Interviewer: The target's only tyrosine sits on a helix, near an exposed strand. The target is a STAS domain-containing protein from Pseudonocardia, possibly just one domain of it: MTNPQGCRLEIEVGERTLVRLSGELDAPDTRSARKLLTAYIRAGTTIVVDLAGVTRVDPSGLAALVDLHELARQQDSRLVVVTGEGGGPAHRALEAAGLTGTVDVRQVLMDG

The binder is a nanobody, numbered sequentially along its chain, which starts as: QVQLVESGGGLVQAGDSLRLSCAASGRTSSINAMAWFRQAPGKEREFVAAINRSMNVKYYADSVRGRFTISKDNAKNTVNLRMNSLKSEDTAIYYCAASSSPDPDEVIRPGGYEYWGQGTQVTVSS

Backbone model:
């Protein structure tokens, strides 16, 4: 029995931290992701949250992104959210919530 | 007590692939994170990849992004590192490490790990 917990995270650590999520982001996984991402928010850092592989984001996930955005701003850190080519489910959820003007949201992660 | 044994190292050509395995034995029930580090001659040991079972999280150094994949076989307490598109810069002794539950920022540091294997040599020739 190998049922993933609904969401998988991959983190790339270097000059910036890239966190890729995939699957469904529901309340239990949101708490875990928030705790993990908070550990990487520090002055002078850039954190990229890649949601292109996320098939559903519930209200807890949206709230977490707003909270992380505010924390990054307070800590002089930069948070960028990538939603995937063509505006997948995460982009639609952020757009419907009116968050694309608040959070730095992009459809494609550009190297560099 | 936990024992870690690496295998799968060897001499390969640039561009080749190689698969490393690390088998954990002994009192493994408390092990929650397993990782690979590597050390090239004259350099400090550096983080390569890690997996945290309880959080379903994989970590990679930026230098191996897109080329290496870490995976875990929970039934056998084995962690694997598939290394694709190998470069001469990947030449190093690769060490397996294990820990009960390092903090997220300690997972990429050698000090976050309690148990270590003896290492396996990977040599990439041009």
């Amino acid at each position: 029995m190998t049922n993933p917990q609904g969401c998988r995270l991959e983190i790339e650590v270097g000059e910036r931290t890239l966190v890729r999520l995939s699957g469904e982001l529901d309340a239990p996984d949101t708490r875990s992701a928030r705790k993990l991402l908070t550990a990487y928010i520090r002055a002078g850092t850039t954190i990229v949250v890649d949601l292109a592989g996320v098939t559903r984001v519930d209200p807890s996930g949206l709230a977490a992104l707003v909270d992380l955005h505010e924390l990054a701003r307070q800590q002089d850190s930069r948070l960028v959210v990538v939603t995937g080519e063509g505006g997948g489910p995460a982009h639609r959820a952020l757009e419907a919530a009116g968050l694309t003007g608040t959070v730095d949201v992009r459809q494609v992660l550009m190297d560099g | 007590q936990v024992q870690l044994v690496e295998s799968g190292g060897g001499l390969v050509q640039a561009g080749d692939s190689l698969r490393l395995s690390c088998a954990a034995s002994g009192r493994t029930s408390s092990i929650n994170a397993m990782a690979w580090f590597r050390q090239a001659p004259g350099k400090e040991r550096e983080f390569v990849a890690a997996i945290n079972r309880s959080m379903n999280v994989k970590y990679y150094a930026d230098s191996v992004r897109g080329r290496f994949t870490i995976s875990k076989d929970n039934a056998k307490n084995t962690v694997n590192l598939r290394m694709n598109s190998l470069k001469s810069e990947d030449t190093a002794i690769y060490y397996c490490a294990a820990s009960s539950s390092p903090d997220p920022d300690e997972v990429i540091r050698p000090g976050g790990y309690e148990y270590w294997g003896q290492g396996t040599q990977v040599t990439v020739s041009s």

How do they meet?

Designer: Every structure and binding effect here is computed, and none of these binders has been made or tested. The binder's CDR2 and adjoining framework form backbone hydrogen bonds with target L9, I11 and V13, as if extending a sheet. In CDR3, P104 makes a backbone hydrogen bond to that tyrosine, Y40, and I108 rests on target V13. The best design so far is our baseline.

Interviewer: So if I introduce D105E, does binding go down?

Designer: No, it's predicted to hold steady. This CDR3 aspartate only grazes target Y40, and the longer glutamate grazes A39 instead. Binder P104 gains contact with target L36, but the baseline stays.

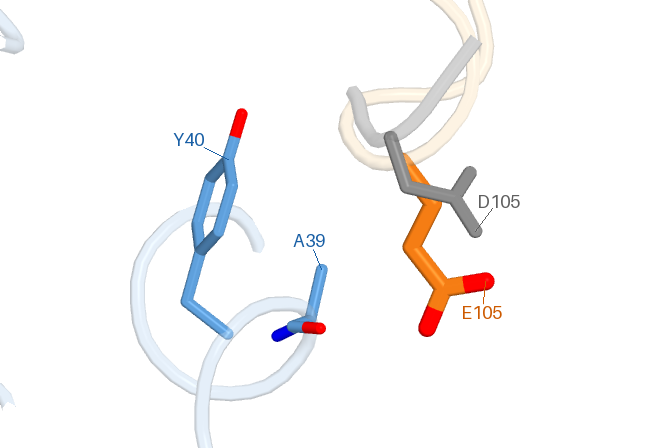
D105E near target A39 and Y40, with the old side chain gray, the new one orange and target residues blue. Dashes in these pictures mark polar contacts in a single prediction; the discussion ignores those that don't recur across predictions.

Interviewer: Is S99R/V107L/P110E/G112S harmful or helpful to the complex?

Designer: Very harmful, by prediction, leaving no reliable binding pose. None of these CDR3 residues has steady target contact to begin with. Replacing a proline and a glycine may reshape the loop, though no single substitution can be blamed.

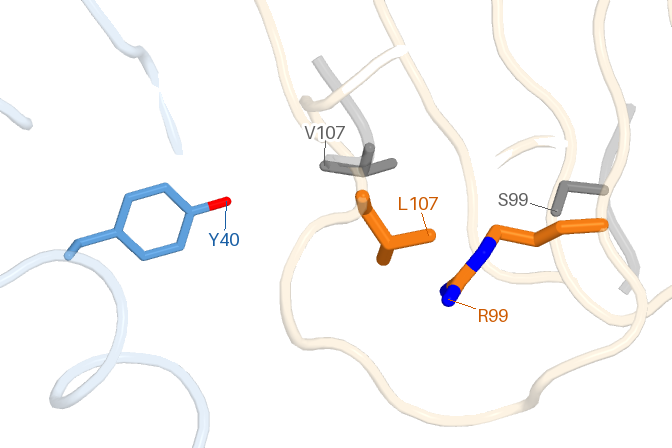
V107L and S99R, shown with target Y40.

Interviewer: Would I108L disrupt binding?

Designer: Yes, modelled binding worsens and the pose becomes uncertain. Isoleucine packs against target V13. Leucine is equally large and hydrophobic but branches farther from the backbone, so shape probably matters here.

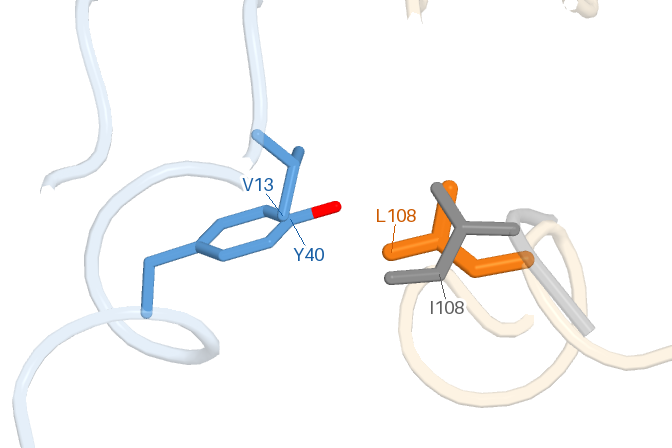
I108L beside target V13 and Y40.

Interviewer: Any binding benefit from N56S/K58N/Y59L/I108V?

Designer: None. It's a predicted liability, with no dependable pose. In the baseline, those side chains lie against target R8, E10, I11 and V13, respectively. All four shrink, which may remove too much packing at once.

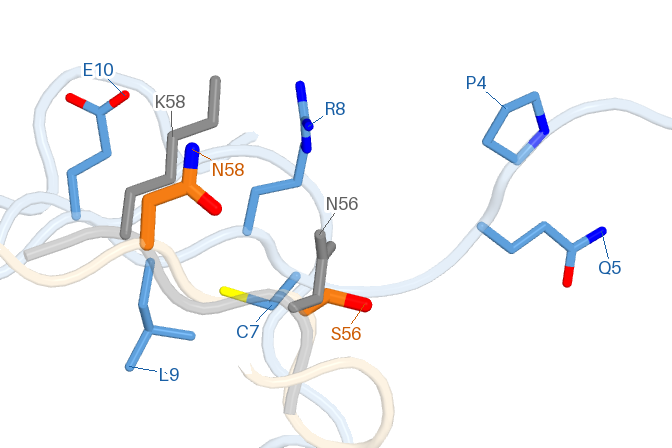
K58N and N56S along target R8, L9 and E10.

Interviewer: Is S54G/I108L something I'd regret ordering?

Designer: Probably, as computed binding gets worse and the nanobody finds no convincing placement. S54 in CDR2 has no lasting target contact. I108L is unfavorable alone, and the glycine doesn't rescue it.

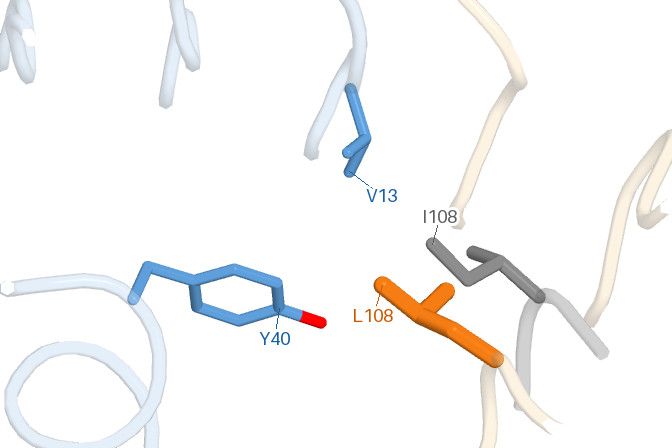
I108L with target V13 and Y40.

Interviewer: Is this binder improved by N56R?

Designer: It appears so in the predictions, and it becomes the baseline. Like asparagine, this CDR2 arginine packs against target R8 and bonds backbone to backbone with L9. Elsewhere, binder Y59 and P104 gain contact with target L36, while V57 loses target I11. The gain may reflect a subtle reseating, since position 56's own contacts don't explain it.

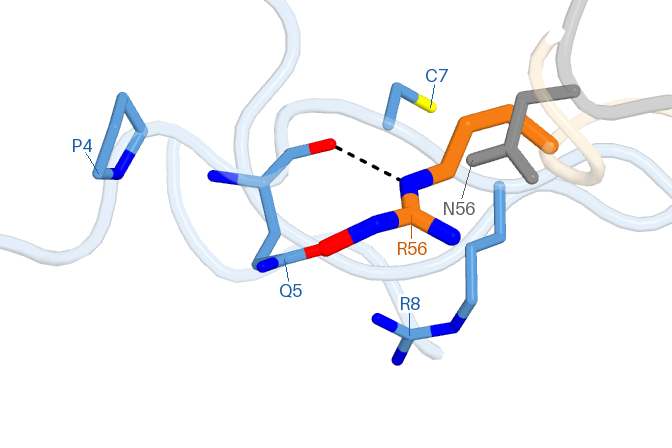
N56R near target Q5, C7 and R8.

Interviewer: If I add R56D/K58L, does binding go down?

Designer: Yes, it's expected to drop. Aspartate only brushes target R8 and L9, losing arginine's packing and backbone bond. Leucine keeps the bonds to target L9 and I11 and packs against E10. Binder V57 gains target I11 and L36, while Y59 loses L36. I suspect the loosened strand pairing, but the substitutions aren't separated.

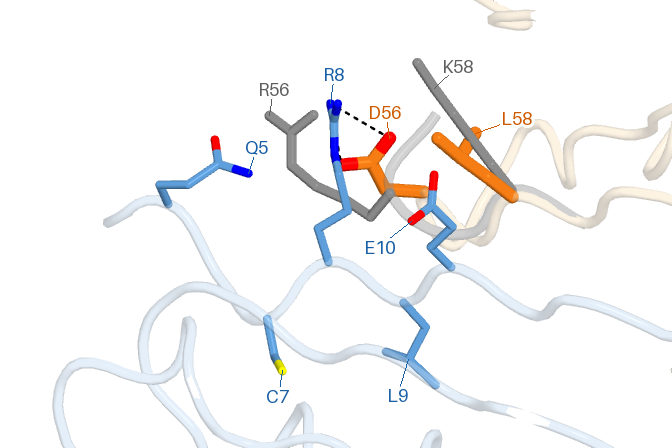
R56D and K58L beside target R8, L9 and E10.

Interviewer: Is D105L/I108F harmful or helpful?

Designer: Neither; it's modelled as roughly neutral. Leucine packs against target Y40 and R42, where aspartate hardly reaches the helix. Phenylalanine keeps target V13 and adds Y40, while binder Y59 loses target L36. Extra hydrophobic contact doesn't guarantee a gain, and the baseline stands.

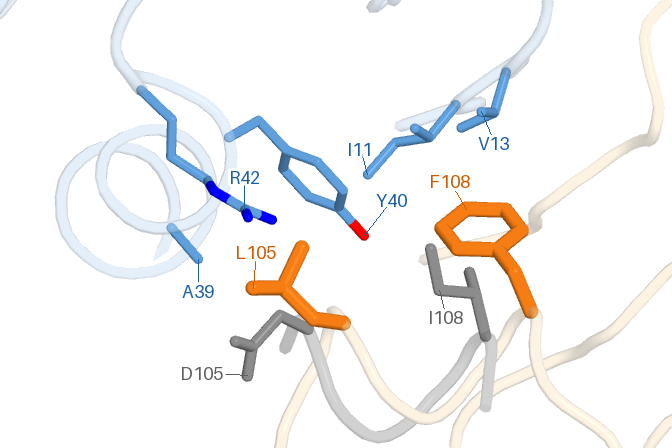
I108F and D105L around target V13, Y40 and R42.

Interviewer: Would R56I/K58Q/Y59I/I108M disrupt binding?

Designer: Yes, predicted binding is severely disrupted, with no trustworthy pose. This alters two residues paired with the target strand, the ring lying on target I11 and L36, and the contact with V13. Any of them could contribute.

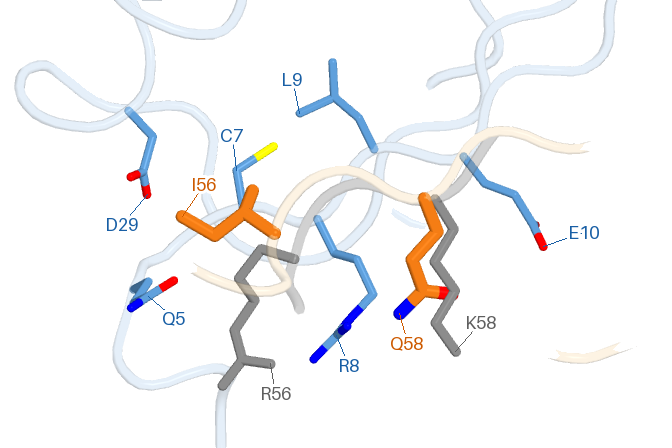
R56I and K58Q near target R8, L9 and E10.

Interviewer: Any benefit from R56L/D105S?

Designer: No predicted benefit, no harm. Leucine loses the packing on target R8 but keeps the backbone bond to L9. Serine skims target A39 and Y40 as aspartate does, and binder Y59 gains Y40. We keep R56, though its charge seems dispensable in this combination.

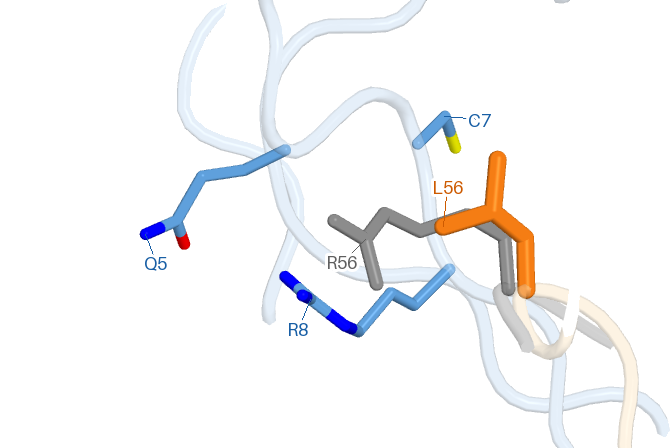
R56L near target Q5, C7 and R8.

Interviewer: Would I regret ordering V57I?

Designer: Not really; computed binding is about unchanged. The slightly larger CDR2 side chain keeps target L9 and reaches L36 on the helix. It's tolerated, but the baseline doesn't move.

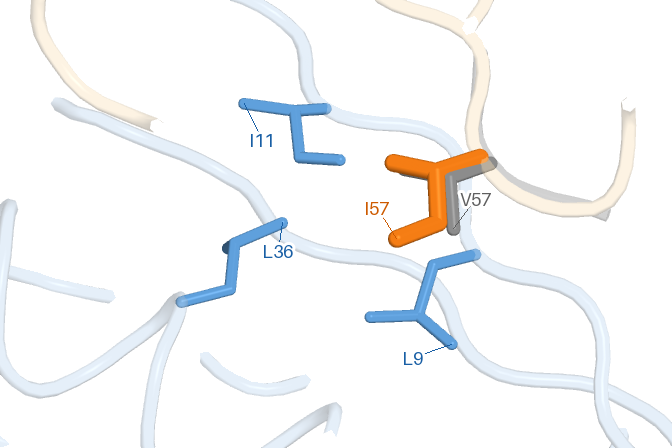
V57I among target L9, I11 and L36.

Interviewer: Is the binder improved by V57I/K58F/D105G/I108V?

Designer: It appears so computationally, and all four carry forward. F58 keeps lysine's backbone bonds and adds packing against target R8 and E10, whose long side chains can offer a ring a flat surface. I57 stays on target L9, G105 remains peripheral, and V108 only brushes V13 and Y40. The ring is a plausible contributor, but no variant isolates it.

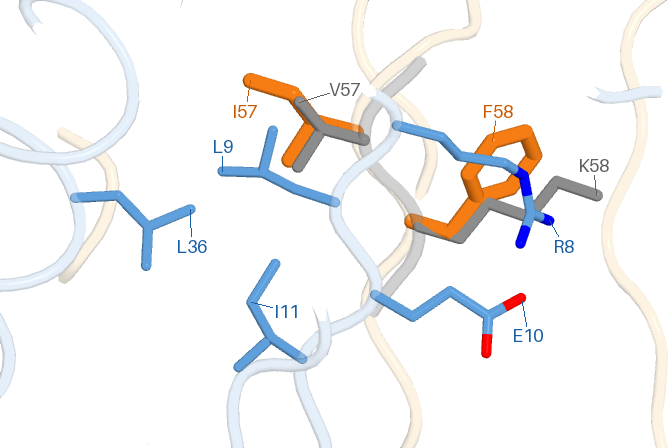
K58F and V57I against target R8, L9 and E10.

Interviewer: If I introduce R56K/D103I, does binding go down?

Designer: Yes, the prediction falls. In this baseline, R56 packs against target G6 and forms a salt bridge with D29. Lysine loses both, hydrogen bonding to target Q5's backbone instead, while keeping L9. Position 103 in CDR3 has no steady contact either way, but neighboring P104 loses target K35. Either substitution could be responsible.

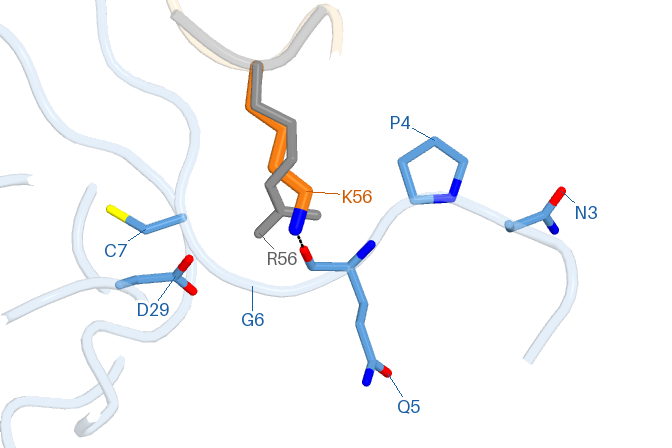
R56K near target Q5, G6 and D29.

Interviewer: Is I57W harmful or helpful?

Designer: Harmful, in the model. Tryptophan keeps target L9 and adds S32, A33 and L36, and binder V108 settles against target Y40. However, P104 loses its backbone hydrogen bond to Y40. The bulky ring may shift how the helix meets CDR3.

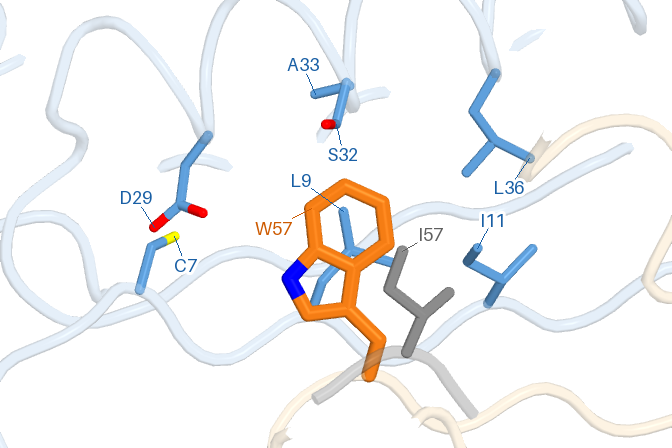
I57W among target L9, S32, A33 and L36.

Interviewer: Would R56Q/F58W/Y59N/P104F disrupt binding?

Designer: Yes, a large loss is predicted, and no clear pose survives. This removes the charge facing target D29, enlarges the ring on R8 and E10, removes the ring on I11 and L36, and replaces the proline against the helix. With both strand and helix contacts altered, the cause can't be narrowed down.

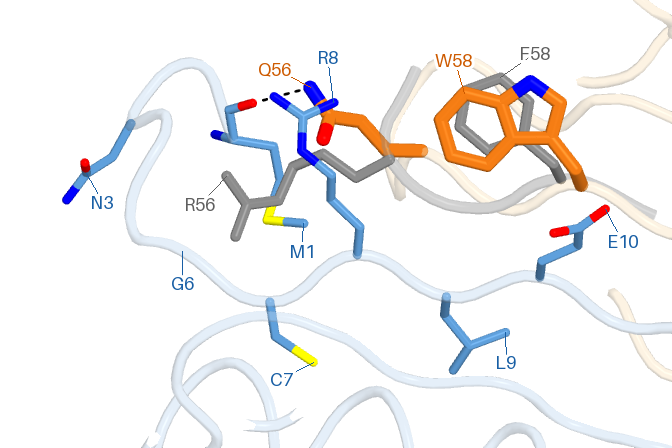
F58W and R56Q along target G6, R8, L9 and E10.

Interviewer: Any benefit from D103Y/V108I?

Designer: None; it's computed to be a liability. Isoleucine packs against target V13 and Y40, which valine only skims. Binder I57 gains target L36 and Y59 gains Y40, while position 103 still has no steady partner. The contacts don't explain the decline, though losing D103 might affect the loop.

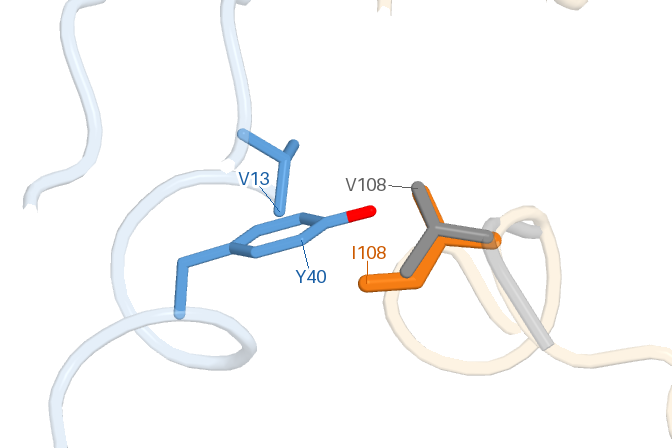
V108I beside target V13 and Y40.

Interviewer: Is N52E/V108I something I'd regret ordering?

Designer: No, it improves predicted binding, and both substitutions stay. I108 again packs against target V13 and Y40, and binder Y59 reaches Y40. P102 gains a backbone hydrogen bond to target K35. Position 52 in CDR2 has no steady target contact before or after, so any effect is probably indirect. Since V108I appears in both this variant and the previous one, its companion substitution evidently matters.

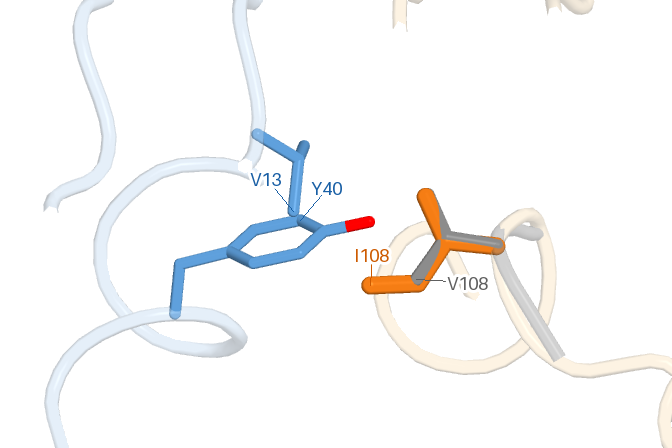
V108I with target V13 and Y40.

Interviewer: Which design comes out best overall?

Designer: That last one: QVQLVESGGGLVQAGDSLRLSCAASGRTSSINAMAWFRQAPGKEREFVAAIERSMRIFYYADSVRGRFTISKDNAKNTVNLRMNSLKSEDTAIYYCAASSSPDPGEVIRPGGYEYWGQGTQVTVSS

It carries N52E/N56R/V57I/K58F/D105G, with the original I108 restored. It's predicted to bind far better than the start, and its modelled interface is confident.

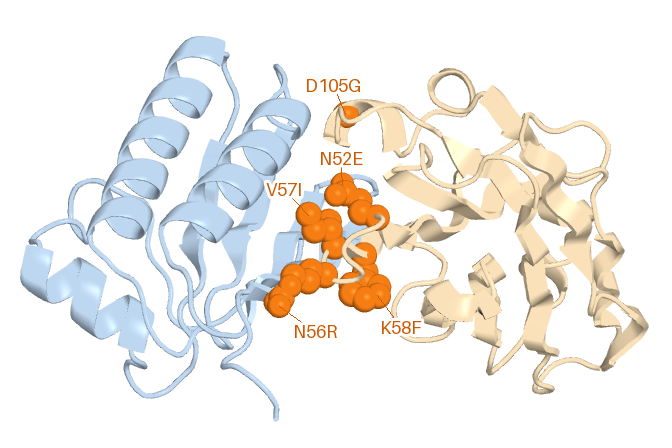
The final complex, with the target pale blue, the binder pale orange and side chains that differ from the start as orange spheres.

Interviewer: So what does this target want from a binder?

Designer: The predictions favor backbone pairing with target L9, I11 and V13, supplied by binder positions 56, 58, 60 and 62. Along that stretch, they favor arginine at 56, although leucine is tolerated in one combination and the D29 salt bridge is absent from the final model. Position 57 suits valine or isoleucine against target L9. The best design has phenylalanine at 58, over target R8 and E10, and tyrosine at 59, spanning I11, L36 and Y40.

On the helix side, the predictions favor keeping P102 and P104, which make backbone hydrogen bonds to target K35 and Y40, and a hydrophobic residue such as isoleucine at 108, against V13 and Y40. Position 105 accepts varied side chains.

They argue against tryptophan at 57 and leucine at 108. Every variant replacing Y59 or D103 also fares worse, though always alongside other substitutions. Extra contacts alone aren't enough: the favored designs keep their hydrogen bonds to both the strand and the helix.